# Nanobody variants against an AtzH-like domain-containing protein from Actinoplanes

Target sequence: MDADVIAEVGTAFEAYEKALIRNDVDAIIGFFAGDAVRYGLADMQIGLEEQRRWRLAQPPLPPGRRLKDTIIQAYGPDVAVVNTLFGYPGSEVLGRQSQTWVRLPEGWRIVAAHVSEPRGQPT

Starting nanobody (both chains are numbered sequentially, with no antibody scheme): QVQLVESGGGLVQPGGRLRLSCAASGFDFDVSAMQWYRQSPGTERELVAAIFSLADLTDYGDSVKGRFTISRDNAKTTVYLEMNSLKPEDTATYYCSAVTLSGKYWGRGTQVTVSS

This is the structural model for those sequences.
């Protein structure tokens, strides 16, 4: 595992998460590649223009977002995957966020993102 | 200006313990991966431990896992390395490192010598 790659991507990921909490749309989309594909819980964006429009139309995230069980995996010097659970106070449901990061000339960027939520626990 | 200042090194007997500190300034500590590396003469630097600002993400080199603990105090902008059950092969210069959005930075190092 390339410790430098994991450290660099982890730092970029934490900056992205900080931008999400601030609802700083310009900063958020700056972490995505120009052609990135994002699948949200009920939404999808192809490219930065669609993502910008969608995020500007959304309310800020609820307060108290927390991450859990974050995993960063490096695949060579230029590709990494970040997976994490996330949650909010008052709910036991944890969302899932998966991101593929690629080292581009302009820095590390998300090229693919997926957010999901379990549809309830098996009973 | 980024500064990383290590302290807490010294001479200790096998089986002993030390606590290293790294005081950081000049960057957003909350958005950084903090690391400890070590280097013995004639070897490459090797990762000892890493800690991210996310509370549940740490990593350790295989040779120190279970004996060393990395931690951080964001209010004091300081990262620590608690070293227990020290062995002669832990003898090295230990370097604090910060990976930030602007680049990677190194401290000057602190010497740890484990010898009878």
């Amino acid at each position: 595992m390339d410790a430098d790659v994991i450290a660099e991507v982890g730092t970029a990921f934490e900056a992205y998460e900080k931008a999400l909490i601030r609802n700083d749309v310009d900063a958020i989309i700056g972490f995505f590649a120009g052609d990135a594909v994002r699948y949200g819980l009920a939404d999808m964006q192809i490219g930065l223009e669609e993502q910008r429009r969608w995020r500007l139309a959304q309310p800020p995230l609820p307060p108290g977002r927390r991450l859990k069980d974050t995993i960063i995996q490096a695949y060579g010097p230029d590709v990494a995957v970040v997976n994490t659970l996330f949650g909010y106070p008052g709910s036991e449901v944890l969302g899932r966020q998966s991101q593929t990061w690629v080292r581009l000339p302009e820095g590390w960027r998300i090229v693919a993102a997926h957010v999901s939520e379990p549809r309830g626990q098996p009973t | 200006q980024v500064q990383l200042v290590e302290s807490g090194g010294g001479l200790v007997q096998p089986g002993g313990r030390l606590r290293l500190s790294c005081a950081a300034s000049g960057f957003d500590f909350d958005v950084s991966a903090m690391q400890w590396y070590r280097q013995s003469p004639g070897t490459e630097r090797e990762l000892v431990a890493a800690i991210f600002s996310l509370a549940d993400l740490t990593d350790y080199g295989d040779s120190v896992k279970g004996r060393f603990t990395i931690s951080r105090d964001n209010a004091k902008t300081t990262v620590y390395l608690e070293m227990n059950s020290l062995k002669p092969e832990d003898t090295a210069t230990y370097y604090c490192s910060a990976v930030t959005l602007s680049g990677k930075y190194w401290g000057r190092g602190t010497q740890v010598t484990v010898s009878s």

All structures and binding outcomes here are computed predictions, not measurements.

## 1. V31L, S53Y, L101S

With V31L, S53Y and L101S, the binder is predicted to bind the target far less tightly. In the starting design, Val31 (CDR1) touches target Ala15, Ser53 (CDR2) makes a backbone hydrogen bond to target Glu14, and Leu101 (CDR3) covers target Thr11, Ala12 and Ala15. The variant has no reliable predicted placement. Added bulk at 31 and 53, or lost nonpolar surface at 101, could be responsible.

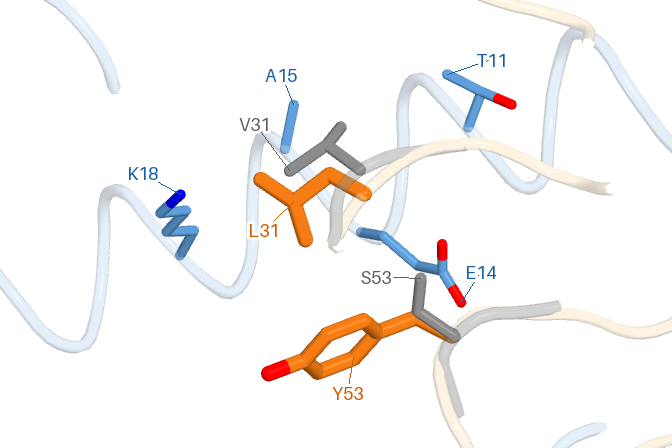
V31L and S53Y, overlaid on the earlier pose near target Thr11, Glu14, Ala15 and Lys18, with old side chains gray, new ones orange and target residues blue. The close-ups each come from a single predicted structure, whose polar contacts are dashed; the text counts only contacts that most of the models share.

## 2. D28Q, V99N

In simulations of the complex, the D28Q/V99N variant is predicted to bind less favorably than the running best, still the starting design. Neutral Gln28 in CDR1 loses the salt bridge that Asp28 makes with target Lys18. In CDR3, Val99 rests on target Ala7 and Glu8 and forms a backbone hydrogen bond with target Thr11, whereas Asn99 only grazes the alanine and threonine. A new contact between binder Leu54 and target Lys18 evidently does not compensate.

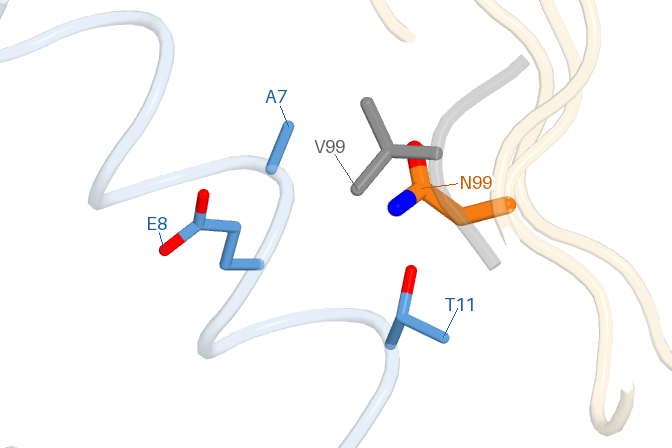
V99N beside target Ala7, Glu8 and Thr11.

## 3. S32R, L101I

When S32R and L101I are introduced into the running best, predicted binding is greatly weakened. Binder Ser32 (CDR1) lightly touches target Thr11 and Glu14, where a long arginine may not fit. Ile101 stays hydrophobic but branches closer to the backbone than leucine. No trustworthy pose emerges to distinguish these explanations.

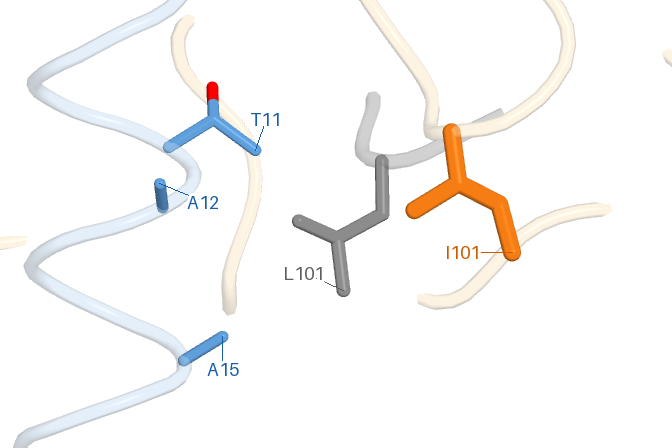
L101I, overlaid on the earlier pose at target Thr11, Ala12 and Ala15.

## 4. L54T, K104F

Relative to the running best, L54T with K104F makes the modelled interaction much weaker. Binder Leu54 (CDR2) lies against target Glu14 and Leu67, with a backbone hydrogen bond to the glutamate. Binder Lys104 (CDR3) forms a salt bridge with target Asp4, which phenylalanine cannot do. That loss is a plausible cause, though the variant's placement is uncertain.

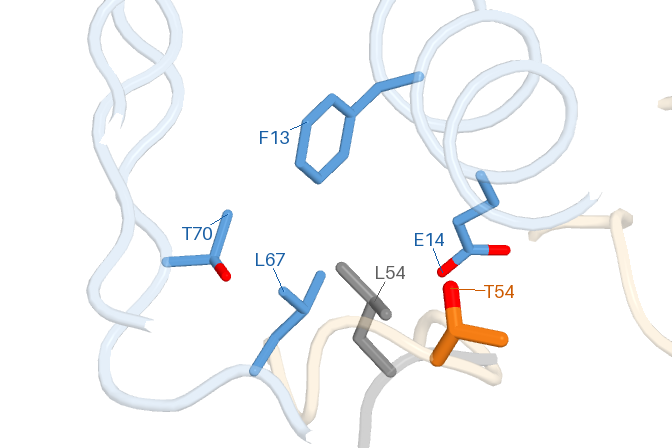
L54T near target Phe13, Glu14, Leu67 and Thr70.

## 5. D28M, F52W

With D28M and F52W, the binder is expected to hold the target less tightly. Met28 gives up the salt bridge to target Lys18. Binder Phe52 (CDR2) spans target Ile6, Ala7, Gly10, Glu14 and Ile72, and tryptophan keeps all but the last, so the larger ring finds no additional partner.

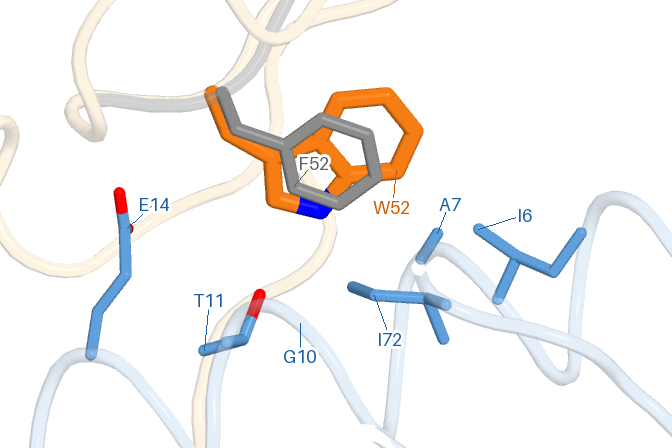
F52W among target Ile6, Ala7, Gly10, Thr11, Glu14 and Ile72.

## 6. D28H, F52N, S53R

In simulations, the D28H/F52N/S53R variant is predicted to bind far less favorably than the running best. It cannot be placed with confidence. The binder loses the acid facing target Lys18, trades a hydrophobic ring for a small amide, and gains a long side chain where Ser53 approaches target Glu14. Any of these could contribute.

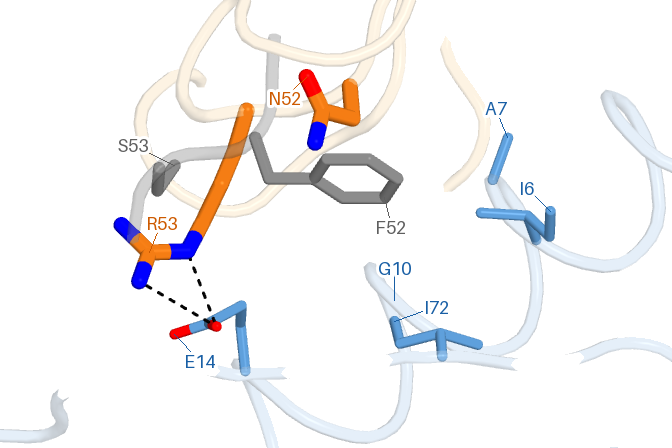
F52N and S53R near target Ile6, Ala7, Gly10, Glu14 and Ile72.

## 7. S53P, L101K

When S53P and L101K are introduced, predicted binding is sharply weakened. No dependable pose results. Proline lacks a backbone NH and could disrupt CDR2's hydrogen bonding to target Glu14, while lysine brings a charge to the largely nonpolar patch that binder Leu101 covers.

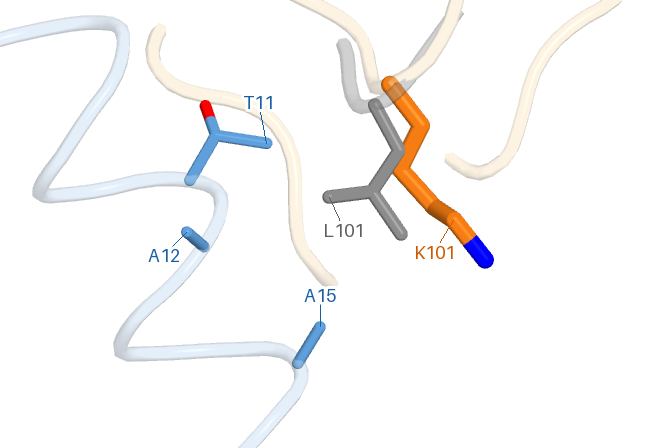
L101K beside target Thr11, Ala12 and Ala15.

## 8. D28L, Q35H

Relative to the running best, D28L with Q35H makes the predicted interaction much weaker. Leu28 cannot form a salt bridge with target Lys18, and a rigid ring replaces binder Gln35 (CDR1), which only brushes target Ala3 and Ala7. With the pose unresolved, the contacts do not explain the size of the drop.

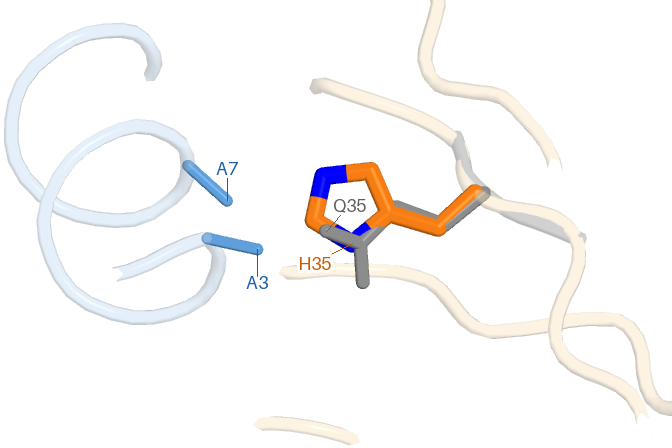
Q35H, overlaid on the earlier pose near target Ala3 and Ala7.

## 9. S53G, A55I

With S53G and A55I, the binder is predicted to bind more tightly, and this variant becomes the running best. Binder Ala55 (CDR2) has no consistent contact, but Ile55 reaches target Phe13, Glu14 and Thr70 and adds a backbone hydrogen bond to the glutamate. Gly53 keeps its own bond to that residue. Binder Val31 trades target Ala15 for Glu14, and binder Phe52 leaves target Ile72. The new hydrophobic packing probably helps, although glycine's flexibility may also matter.

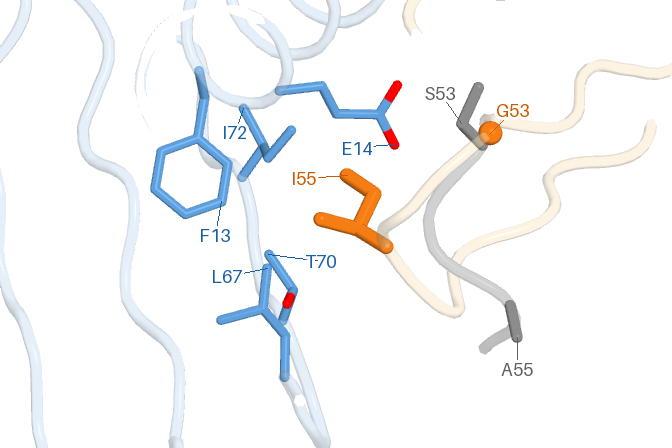
A55I and S53G near target Phe13, Glu14, Leu67, Thr70 and Ile72, with the old binder overlaid on the new pose.

## 10. Q35N, G53K, I55K

In simulations, the Q35N/G53K/I55K variant shows far less favorable computed binding than the running best. Its pose is unreliable. Asn35 shortens a side chain that scarcely meets the target, and two lysines enter CDR2. Although target Glu14 is acidic, the loop engages it through backbone bonds and packing, which long, charged side chains may disturb.

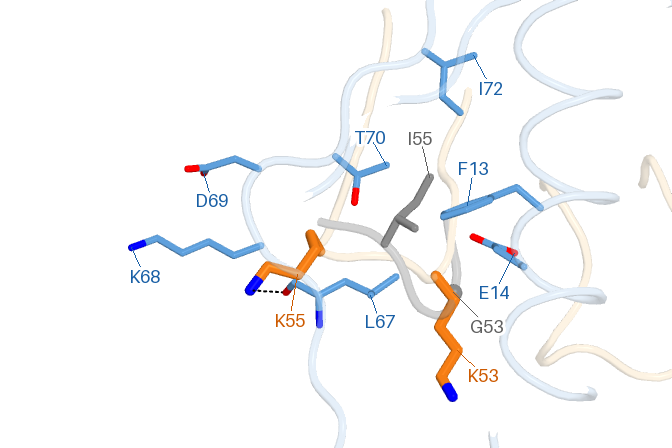
I55K and G53K near target Phe13, Glu14, Leu67, Thr70 and Ile72.

## 11. V31F, S32N, A33I

When V31F, S32N and A33I are introduced, modelled binding is greatly weakened. Phe31 keeps valine's contact with target Lys18 but loses Glu14, and Asn32 remains marginal. Binder Ala33 sits on target Ala7 with a backbone hydrogen bond to Thr11, whereas Ile33 adds target Gly10 but loses that bond.

Binder framework residue Tyr37 also loses its hydrogen bond to target Asp4. Binder Phe52 leaves target Ile6 and Ala7 for Ile72, and binder Leu54 gains target Glu17 and Leu67. The bulkier CDR1 seems to displace the binder along the target helix.

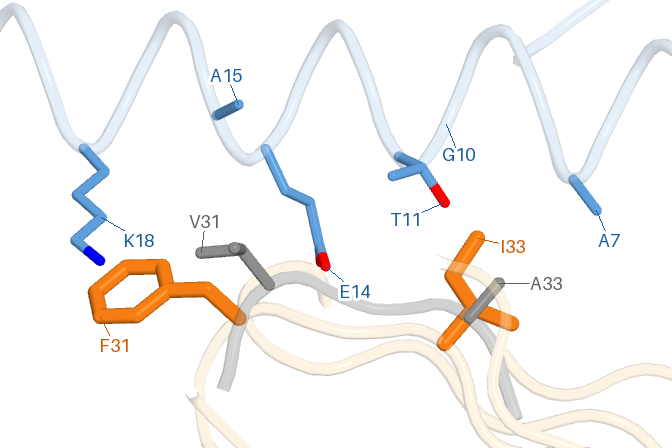
A33I and V31F along target Ala7, Gly10, Thr11, Glu14, Ala15 and Lys18.

## 12. L54F, I55Y

Relative to the running best, L54F with I55Y makes the computed interaction much weaker. Phe54 preserves leucine's contacts with target Glu14, but Tyr55 abandons all of isoleucine's and touches only target Leu67. Binder Val31 regains target Ala15, while binder Asp28, Phe52 and Leu57 lose target Lys18, Glu14 and Ile72, respectively. Tyrosine may be too large for the isoleucine's site.

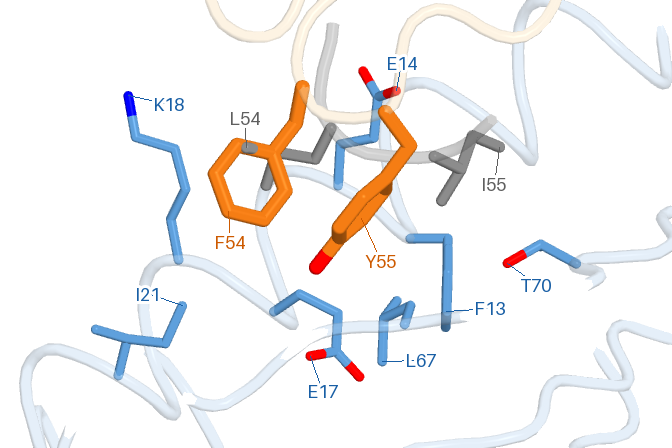
I55Y and L54F near target Phe13, Glu14, Leu67 and Thr70.

## 13. D28N, F52L, L54V

With D28N, F52L and L54V, the binder is expected to bind less tightly. Asn28 resembles aspartate in shape but lacks its charge, and hardly reaches target Lys18. Leu52 retains only target Gly10, and Val54 keeps the backbone bond to target Glu14 without the packing. These losses cannot be weighed separately.

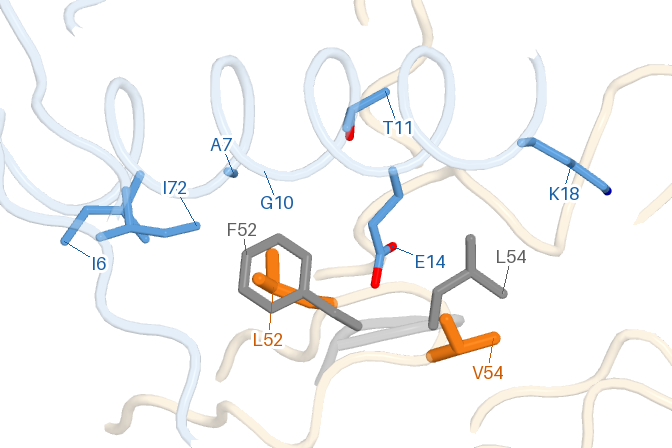
F52L and L54V near target Ile6, Ala7, Gly10, Glu14 and Ile72.

## 14. I55F, V99I

In simulations, the I55F/V99I variant is predicted to bind far less favorably than the running best. Phe55 keeps isoleucine's packing and adds target Ile72, but loses the backbone bond to target Glu14, a residue that binder Phe52 also leaves. Ile99 keeps valine's contacts and adds target Asp4, and binder Val31 regains target Ala15. The looser hold on the glutamate may outweigh these gains, though it does not clearly explain so large a drop.

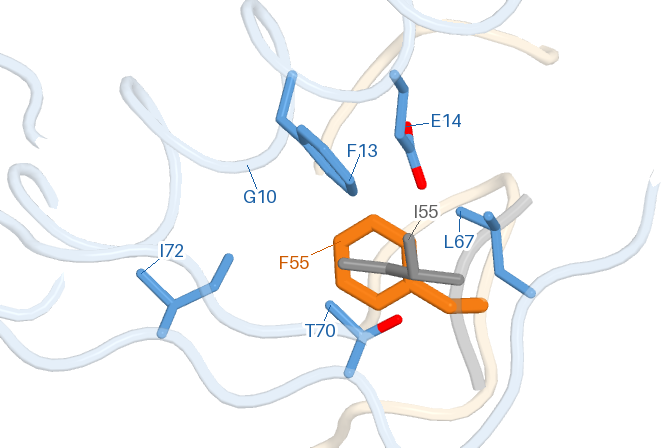
I55F among target Gly10, Phe13, Glu14, Leu67, Thr70 and Ile72.

## 15. D28W, I55K, L57S

When D28W, I55K and L57S are introduced, predicted binding is severely weakened. No credible pose is found. The binder loses an acid opposite target Lys18 and two hydrophobic CDR2 side chains, Ile55 against target Phe13 and Leu57 against target Ile72, so several supports probably fail together.

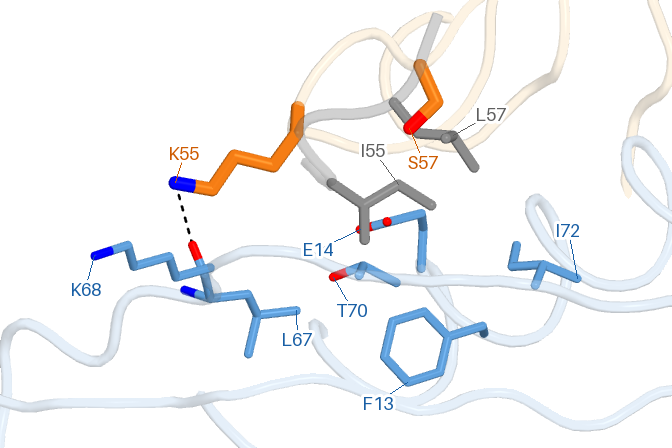
I55K and L57S near target Phe13, Glu14, Thr70 and Ile72.

## 16. F52M, L57I, V99T

Relative to the running best, F52M, L57I and V99T make the predicted interaction stronger, and all three are carried forward. Met52 keeps target Gly10 and Glu14 but lacks phenylalanine's contacts with target Ile6 and Ala7. Ile57 still meets target Ile72. Thr99, shaped much like valine, preserves the packing on target Ala7 and Glu8 and the backbone bond to Thr11. The contacts do not explain the gain, which may reflect a subtler fit.

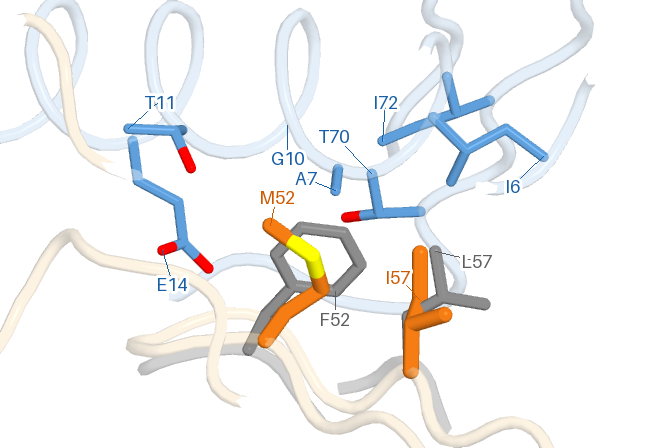
F52M and L57I near target Ile6, Ala7, Gly10, Glu14 and Ile72.

## 17. D28E, L54N

With D28E and L54N, the binder is predicted to bind more tightly, making this the new running best. Glu28 maintains the salt bridge to target Lys18, and binder Asp30 (CDR1) now forms a second one. Asn54 gives up leucine's packing on target Glu14 but keeps the backbone bond. The added charge pairing is a plausible source of the gain, though neither substitution is tested alone.

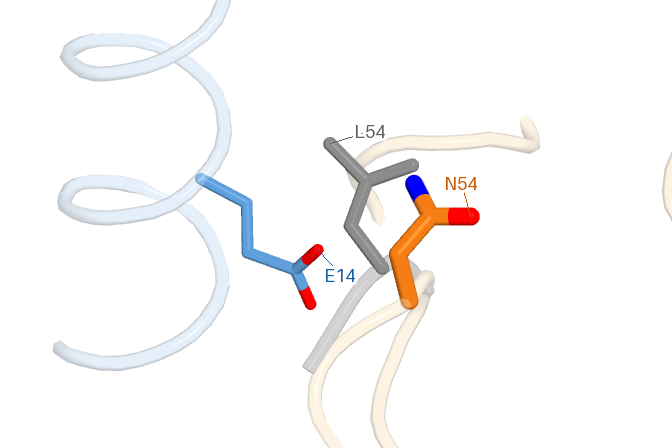
L54N beside target Glu14.

## 18. D30I, T99G, L101W

In simulations, the D30I/T99G/L101W variant shows far less favorable computed binding than the running best. Its placement is uncertain. Ile30 removes an acid paired with target Lys18, Gly99 removes the side chain lying on target Ala7 and Glu8, and Trp101 may be too bulky for the patch leucine covers.

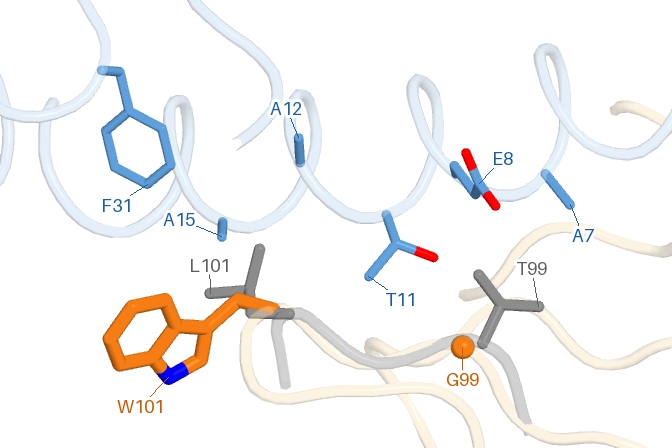
L101W and T99G near target Ala7, Glu8, Thr11, Ala12, Ala15 and Phe31.

## The best design and what the target favors

Variant 17 is the best overall, with a confidently modelled interface and far better predicted binding than the start. It carries D28E, F52M, S53G, L54N, A55I, L57I and V99T.

Final sequence: QVQLVESGGGLVQPGGRLRLSCAASGFEFDVSAMQWYRQSPGTERELVAAIMGNIDITDYGDSVKGRFTISRDNAKTTVYLEMNSLKPEDTATYYCSATTLSGKYWGRGTQVTVSS

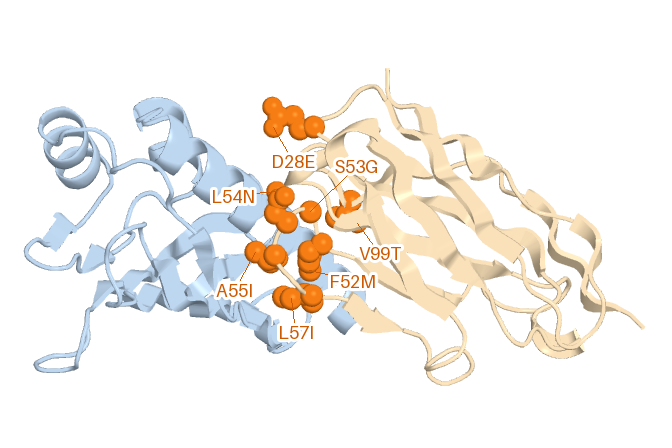
The whole final complex, with the target pale blue, the binder pale orange and side chains that differ from the start as orange spheres.

The predictions favor a binder that lies along the target helix containing Asp4 through Lys18, with complementary charges at both ends. Binder Glu28 and Asp30 pair with target Lys18, and binder Lys104 with target Asp4. Every variant that removes one of these charges fares worse, though always alongside other substitutions.

Between those ends, the models favor compact side chains: binder Val31 on target Glu14, Ala15 and Lys18, binder Ala33 on target Ala7, and threonine or valine at binder position 99. Binder Leu101 covers target Thr11, Ala12 and Ala15, and no variant replacing it improves. Binder positions 33 and 99 also make backbone hydrogen bonds with target Thr11.

In CDR2, the favored arrangement has binder Gly53, Asn54 and Ile55 making backbone hydrogen bonds with target Glu14. Medium-sized hydrophobic side chains pack around them: binder Met52 on target Ile6 and Gly10, binder Ile55 on target Phe13 and Thr70, and binder Ile57 on target Ile72.

The predictions argue against bulky residues or proline at binder position 53, aromatics or lysine at 55, and added bulk across 31 to 33. Because every variant combines substitutions, these preferences are inferences rather than isolated effects.